# Side-chain swaps in an antibody against a DUF4440 protein

Target, a bacterial DUF4440 domain-containing protein: MDARLAARELRALEPIFHRSAAGSPRSAFEAMVDEQYWEVGASGAVYEREFVLDVVEERHRGEPEDRGLHVDDFAVRLLEGDTWLVTYALLQDERHSRRSTIWQRRGERWVALYHQGTLS

Starting antibody Fv: VH: QVQLVQSGAEVKKPGSSVKVSCKASGYTFTDYHHHWVRQAPGQGLEWIGVIHPGYDLLAYNQKFKGRATITADKSTSTAYMELSSLRSEDTAVYYCARTGPPKSRDAYSLDVWGQGTLVTVSS VL: QIQLTQSPSSLSASVGDRVTITCSASSSSDRLYWYQQKPGKAPKAWIYKISNLHSGVPSRFSGSGSGTDYTLTISSLQPEDFATYYCQQSDSLRRTFGGGTKVEIK

Predicted complex (target, then binder):
């Protein structure tokens, strides 16, 4: 897969979980993540797949919040095979963080394996 | 020692507002979901809503949407629930409760409860 | 919207009796919980995920169920078991409580 194409497709998915339509069902988010997915929040807290899916499902029950998300320094890098690293800076209200997501291309879709935020 | 300590009992008139506080200690406040549940005298438990200060989650029972406001102050490890336009049927004990640790087997249980705050709405 | 019908609403039983409390849900989920509440006290987490006892809960308590029908059973009722028991089911983070079952001594 061409890196420019991967960057375009992955930028359309990032920031992860913030690019889905209001009222998206839980199954849509389940399809976006690996069965062993987990993440680290910007504070350092560890969140398991079921926790994340609960929060994301609840967040999308209504109209999406407009939080003025701003992405800088968006980059992708092929790690091996179909596995890619995404990195970017995120401004969320006045909160600055650095984000990384490990994605894997599976057929014609992307599946997240891991996400981490770090306050900056 | 993990605990939740709530503000004292209040007597309110119909149409006014009440704000109940819930101070957390003995754990990292921003790592947990915090729920609000009420119990009218002689009645069952009723869920009001949830806040997760670290993940910026906020959700309400539809019955209370528009009247309930749940907030958190990270610097004091304190959750708040404000209920406006009070009516006599809002007379209840109001509880805050925390879930179990995110990775535990009982992460979804409400495993730590505050002592409750009696709010009495009367003329 | 989850709906829980808990029955009976109250019961009287003697020490040593086997007591069964039922909870019927409008939809199935493994996120089914039980709480014990004594008068004037906050509820206590009692059983999580249908059948798992919380720490400190005596082994005479058990939970079971599948589909939409769930039970809490006390194999041999003790004086300290007189309380109101609530089932609770979660839809994501949203909580619905049953109406409660008050267990009283005969």
């Amino acid at each position: 897969m061409d890196a420019r194409l991967a960057a375009r497709e992955l930028r359309a998915l990032e920031p992860i979980f913030h690019r889905s339509a209001a009222g998206s069902p839980r199954s849509a988010f389940e399809a976006m993540v690996d069965e062993q997915y987990w993440e680290v929040g910007a504070s350092g807290a560890v969140y398991e797949r079921e926790f994340v899916l609960d929060v994301v499902e609840e967040r999308h029950r209504g109209e999406p919040e407009d939080r003025g998300l701003h992405v800088d320094d968006f980059a992708v890098r092929l790690l091996e095979g179909d596995t890619w690293l995404v990195t970017y800076a995120l401004l969320q209200d006045e909160r600055h963080s650095r984000r990384s997501t490990i994605w894997q291309r599976r057929g014609e879709r992307w599946v997240a394996l891991y996400h981490q935020g770090t306050l900056s | 020692q993990v605990q939740l300590v709530q503000s004292g009992a209040e007597v309110k008139k119909p149409g006014s507002s009440v704000k109940v506080s819930c101070k957390a200690s003995g754990y990292t406040f921003t790592d947990y979901h915090h729920h609000w549940v009420r119990q009218a005298p002689g009645q069952g438990l009723e869920w009001i809503g949830v806040i997760h200060p670290g993940y910026d989650l906020l959700a309400y029972n539809q019955k209370f949407k528009g009247r309930a406001t749940i907030t958190a102050d990270k610097s004091t490890s304190t959750a708040y629930m404000e209920l406006s336009s009070l009516r006599s049927e809002d007379t209840a004990v109001y509880y805050c409760a925390r879930t179990g640790p995110p990775k535990s087997r009982d992460a979804y249980s409400l495993d730590v409860w505050g002592q409750g705050t009696l709010v009495t709405v009367s003329s | 919207q989850i709906q829980l019908t808990q029955s009976p609403s109250s019961l009287s039983a003697s020490v040593g009796d086997r007591v069964t409390i039922t909870c019927s849900a409008s939809s199935s989920s493994d996120r089914l919980y039980w709480y014990q509440q004594k008068p004037g006290k906050a509820p206590k987490a009692w059983i999580y995920k249908i059948s798992n006892l919380h720490s400190g809960v005596p082994s005479r308590f058990s939970g079971s169920g599948s589909g939409t029908d769930y039970t809490l059973t006390i194999s041999s009722l003790q004086p300290e078991d007189f309380a109101t028991y609530y089932c609770q089911q979660s839809d994501s983070l949203r909580r619905t409580f049953g109406g409660g079952t008050k267990v009283e001594i005969k």

The site spans a target strand carrying Val46, Tyr47 and Glu48, and the helix that follows. The helix presents hydrophobic Phe51 and Val55 among acidic Glu50, Asp54, Glu57 and Glu58, with Arg59 and Arg61 toward its end.

Antibody residues are labeled HC (heavy chain) or LC (light chain) and numbered sequentially along each chain; unlabeled residues are the target's. Every complex here is modeled, so all binding outcomes are predictions rather than measurements. Each candidate is built on and compared with the incumbent, the best design so far.

## LC D91W + R94N

LC Asp91 forms a salt bridge with Arg61, and LC Arg94 forms one with Glu58. Replacing both is predicted to be severely damaging, and the candidate has no reliable modeled position on the target. Losing two charge pairs is a plausible cause, though their effects cannot be separated.

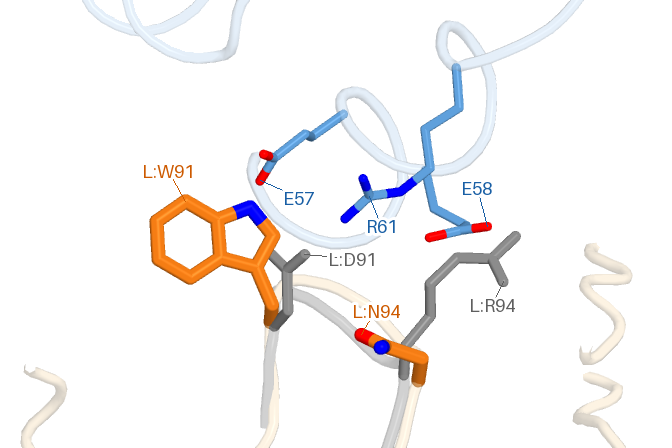
LC D91W + R94N overlaid on the incumbent's pose near Glu57, Glu58 and Arg61, with old side chains gray, new ones orange and target residues blue. The close-ups each come from a single predicted structure, whose polar contacts are dashed; some don't hold up in repeat predictions, and the text doesn't count them.

## LC L93Y + R94N

LC Leu93 rests against Asp54 and Val55, next to the LC Arg94 salt bridge. This candidate is far inferior by the score, and its placement is uncertain. The recurrence of LC R94N suggests that the arginine matters, but a bulky tyrosine could also crowd the helix.

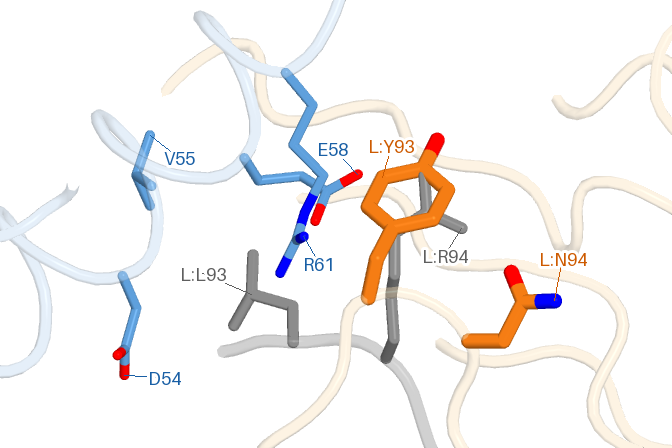
LC L93Y + R94N overlaid on the incumbent's pose, with Asp54, Val55, Glu58 and Arg61.

## HC D56E

HC Asp56 only grazes Arg59. Lengthening it by one carbon is predicted to be tolerated, without displacing the incumbent. The glutamate keeps the charge and finds no lasting partner, consistent with a peripheral position.

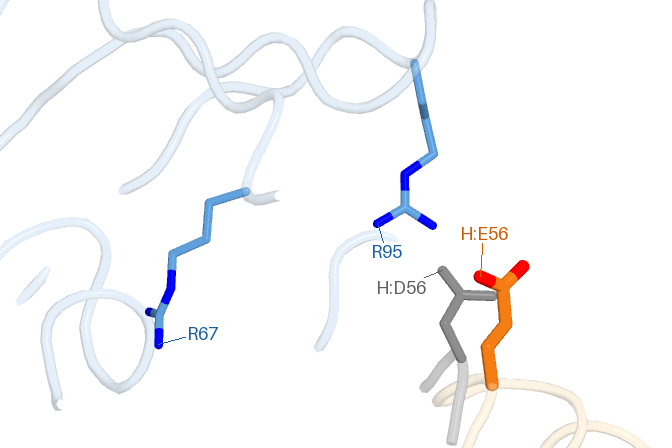
HC D56E, shown with target Arg67 and Arg95.

## HC K103L + LC R94H

HC Lys103 lies along Val46 and Glu48, while LC Arg94 pairs with Glu58. The score puts this candidate far below the incumbent, and no dependable complex emerges. Histidine, shorter and mostly neutral, is probably a poor substitute for arginine, although the heavy-chain swap may contribute.

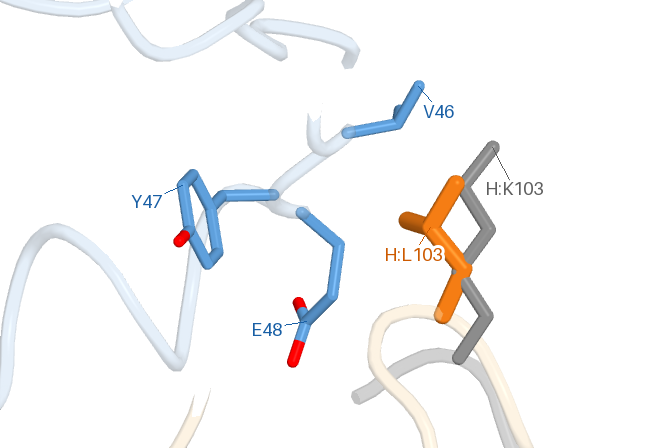
HC K103L beside Val46, Tyr47 and Glu48.

## HC L57I

HC Leu57 contacts Val55 and Glu58. Its isomer is about level by the score, so the incumbent stays. Isoleucine touches Val55 and Arg59, while HC Tyr55 loses its backbone hydrogen bond to Arg59. The position seems to allow some variation in hydrophobic shape.

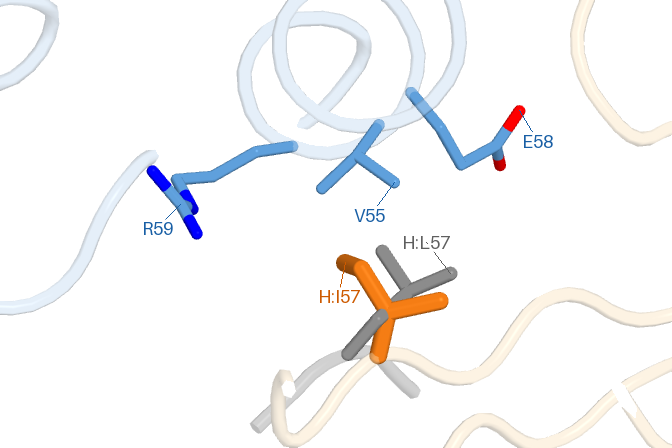
HC L57I beside Val55, Glu58 and Arg59.

## HC D31F + L57W + P102Y

HC Asp31 brushes Ser43, Ala45 and Tyr47; HC Pro102 skims Val46 and Glu48; HC Leu57 sits on Val55 and Glu58. Making all three aromatic is predicted to be damaging. The added bulk may not fit, but without a trustworthy pose, contacts cannot explain the result.

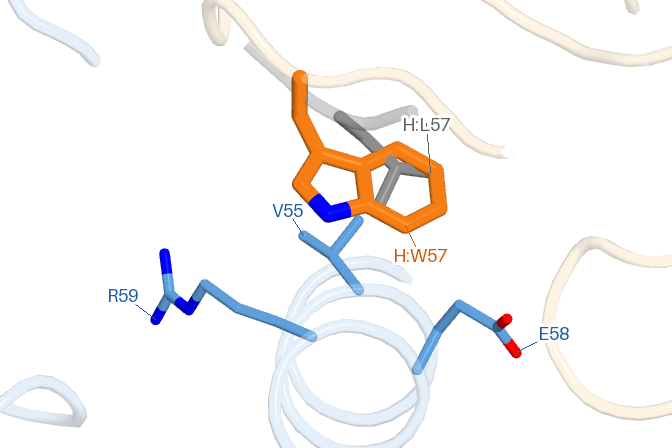
HC L57W with Val55, Glu58 and Arg59.

## HC Y55R + HC L57D + LC S92T

HC Tyr55 hydrogen-bonds to Glu39 and covers Tyr47, Phe51 and Val55. HC Leu57 also meets Val55, and LC Ser92 hydrogen-bonds to the Asp54 backbone. The combination is inferior by the score.

HC Arg55 forms a salt bridge with Glu39 and keeps Tyr47 but gives up Phe51 and Val55. HC Asp57 sits against Val55, while LC Thr92 hydrogen-bonds to Glu58. HC His52 also leaves Phe51. The new polar contacts apparently fail to repay the lost hydrophobic cover.

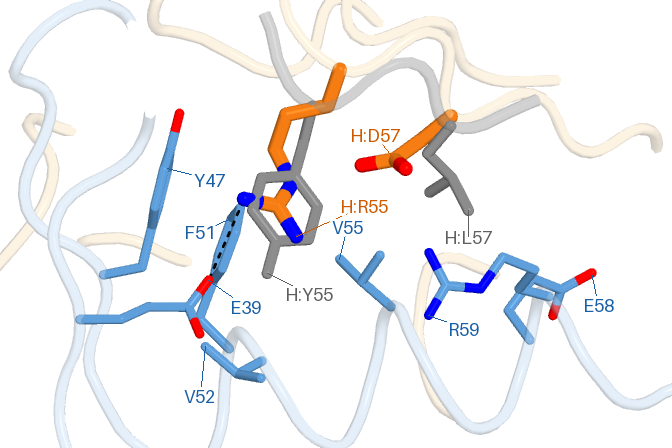
HC Y55R + L57D around Glu39, Tyr47, Phe51 and Val55.

## LC L93R

Here LC Leu93, which lies against Asp54 and Val55, changes alone. The prediction is severe damage, with no well-defined complex. Despite the acids nearby, this spot appears to need a compact hydrophobic side chain, which also fits the earlier tyrosine result.

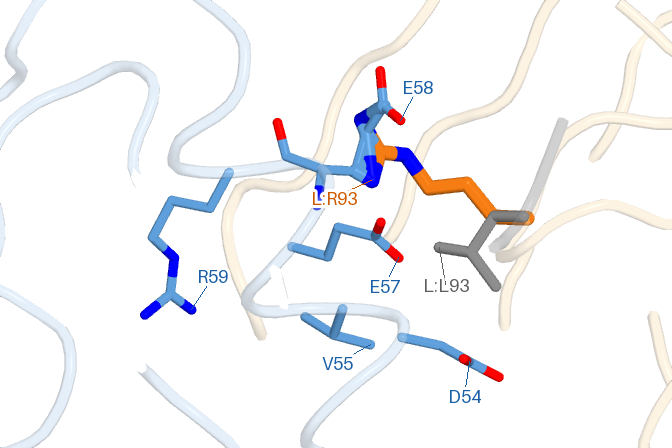
LC L93R near Asp54, Val55, Glu57, Glu58 and Arg59.

## HC H33V + Y55L

HC His33 touches Phe51, and HC Tyr55 reaches from the hydrophobic patch to Glu39. Superior by the score, this candidate becomes the incumbent.

HC Val33 keeps the Phe51 contact, and HC Leu55 covers Tyr47, Phe51 and Val55 without the Glu39 hydrogen bond. LC Leu93 now reaches Phe51 too, though HC Leu57 slips off Val55. A less polar setting for Phe51 may explain the gain, but neither swap can be credited separately.

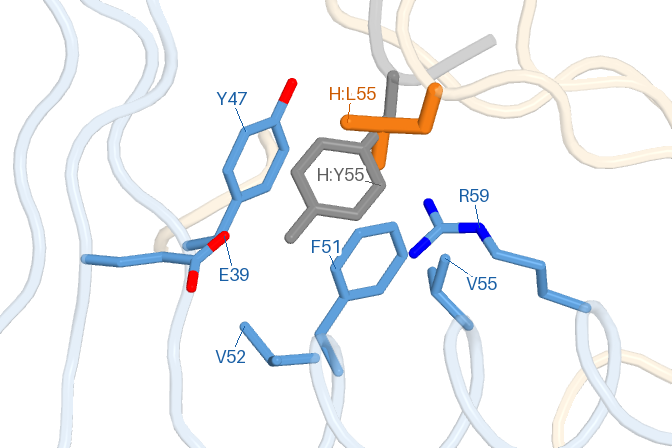
HC Y55L among Glu39, Tyr47, Phe51, Val55 and Arg59.

## HC H52V

In the new incumbent, HC His52 makes only glancing contact with Tyr47 and Phe51. Valine is predicted to be advantageous and is carried forward.

HC Val52 settles against Phe51, as does HC Pro102, which also gains a backbone-to-backbone hydrogen bond with Glu48. Hydrogen bonds from HC Asp31 to Ser43 and HC Tyr108 to Asp54 disappear. A small nonpolar side chain probably lets the loops fit more closely around Phe51, outweighing those losses.

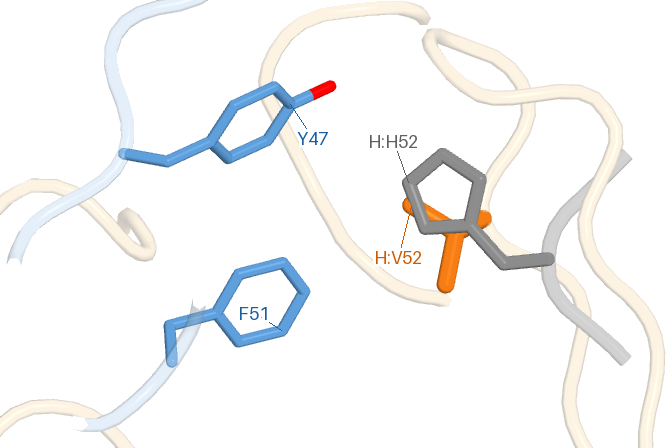
HC H52V next to Tyr47 and Phe51.

## HC L55Y + L58T + K103S

HC Leu55 now touches Tyr47 and Val55, HC Leu58 has no consistent target contact, and HC Lys103 leans on Val46. Together the swaps are superior by the score, giving a new incumbent.

The restored HC Tyr55 hydrogen-bonds to Glu39 and covers Tyr47, Phe51 and Val55. HC Ser103 pairs its backbone with that of Val46, while HC Thr58 stays off the target. These added bonds may account for the gain, which comes despite LC Asp91 losing its salt bridge to Arg61. Each swap's share is unknown.

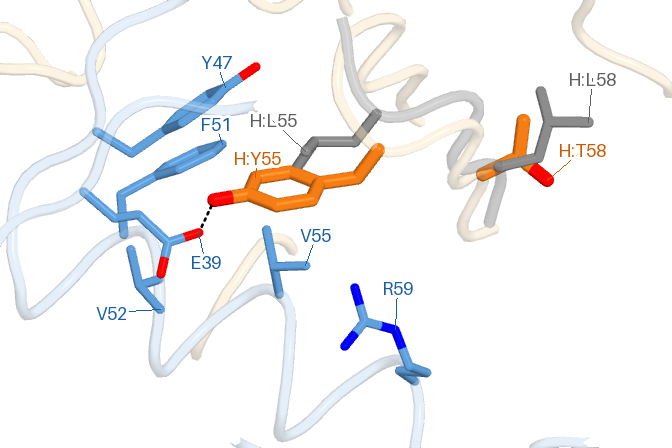
HC L55Y + L58T, shown with Glu39, Tyr47, Phe51 and Val55.

## HC G54R + HC R105K + LC S92R

HC Gly54 just reaches Ser43 and Tyr47. HC Arg105 forms a salt bridge with Glu48 and touches Glu50, and LC Ser92 bonds to the Asp54 backbone. This set is predicted to be strongly damaging.

HC Arg54 pairs with Glu39, and LC Arg92 pairs with Glu57 but approaches the like-charged Arg26. HC Lys105 has no stable contact, HC Val52 leaves Phe51, and HC Pro102 and HC Tyr108 lose their bonds to Glu48. The long arginines may win their salt bridges at the expense of the central fit.

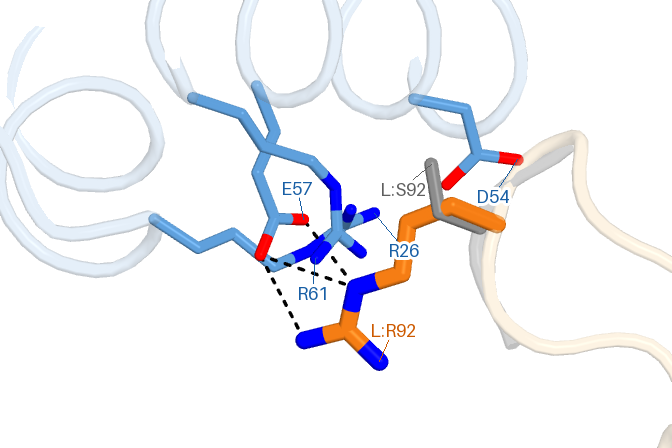
LC S92R among target Arg26, Asp54, Glu57 and Arg61.

## HC L57F + R105G

HC Leu57 meets Val55 and Glu58, while HC Arg105 engages Glu48 and Glu50. The pair is predicted to be tolerated, and the incumbent holds.

HC Phe57 keeps both contacts and adds Arg59, whereas HC Gly105 scarcely reaches Glu48. LC Asp91 regains its salt bridge to Arg61 as LC Arg31 loses one to Glu50. Gains and losses may cancel, or neither swap may matter much.

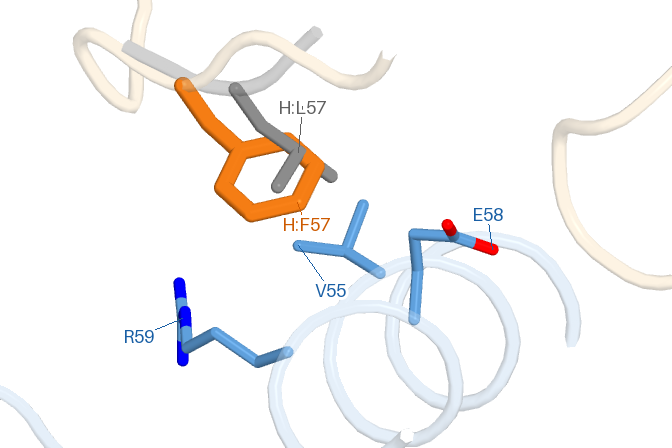
HC L57F against Val55, Glu58 and Arg59.

## HC V52F + R105S

HC Val52 sits against Phe51, and HC Arg105 pairs with Glu48. By the score, this candidate is inferior.

HC Phe52 spreads over Tyr47, Phe51 and Val55, and HC Ser105 makes no persistent contact. The backbone bonds to Val46 and Glu48 vanish, as does the HC Tyr108 bond to Glu48. Since the previous candidate tolerates losing HC Arg105, the larger ring is the likelier culprit, perhaps pushing the neighboring loop off the strand.

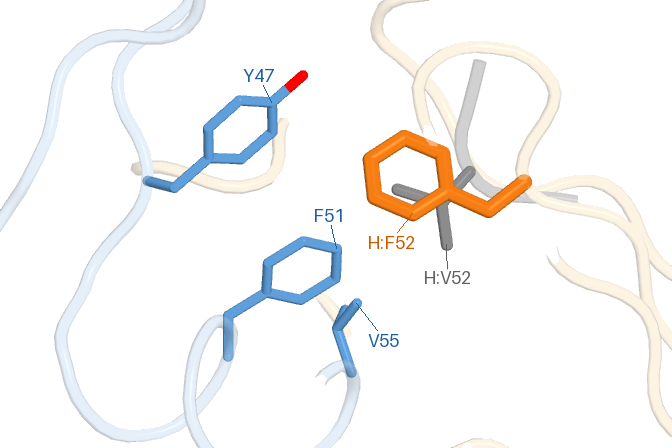
HC V52F with Tyr47, Phe51 and Val55.

## The best design and what the target wants

The best design carries HC H33V + H52V + L58T + K103S and is far superior to the start by the score.

Its sequence: VH: QVQLVQSGAEVKKPGSSVKVSCKASGYTFTDYVHHWVRQAPGQGLEWIGVIVPGYDLTAYNQKFKGRATITADKSTSTAYMELSSLRSEDTAVYYCARTGPPSSRDAYSLDVWGQGTLVTVSS VL: QIQLTQSPSSLSASVGDRVTITCSASSSSDRLYWYQQKPGKAPKAWIYKISNLHSGVPSRFSGSGSGTDYTLTISSLQPEDFATYYCQQSDSLRRTFGGGTKVEIK

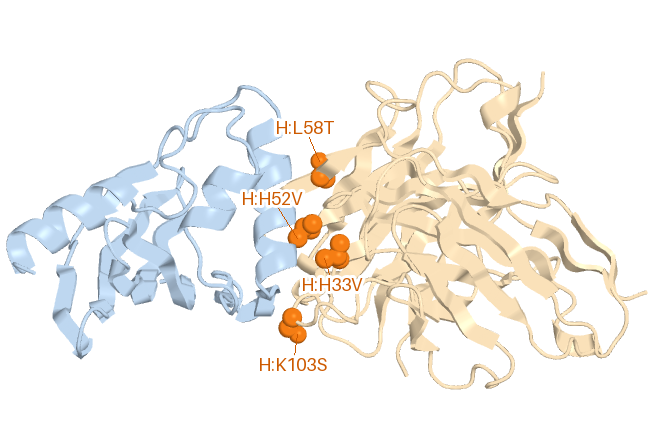
The final complex, with the target pale blue, the binder pale orange and side chains that differ from the start as orange spheres.

The predictions favor a close nonpolar fit around Phe51 and Val55: valines at HC 33 and HC 52, leucine at LC 93, and leucine, isoleucine or phenylalanine at HC 57. At HC 55, leucine or tyrosine covers the patch, with tyrosine also reaching Glu39.

Along the strand, they favor backbone hydrogen bonds from HC Pro102 and a small HC Ser103 to Glu48 and Val46, supported by HC Tyr108. On the helix, they favor keeping LC Arg94 opposite Glu58, although it is never changed alone.

The predictions argue against charged side chains on the hydrophobic patch, and probably against bulk at HC 52, HC 54, LC 92 and LC 93. An extra salt bridge seems to be a poor trade when it disturbs the packing around Phe51 or the pairing with the strand.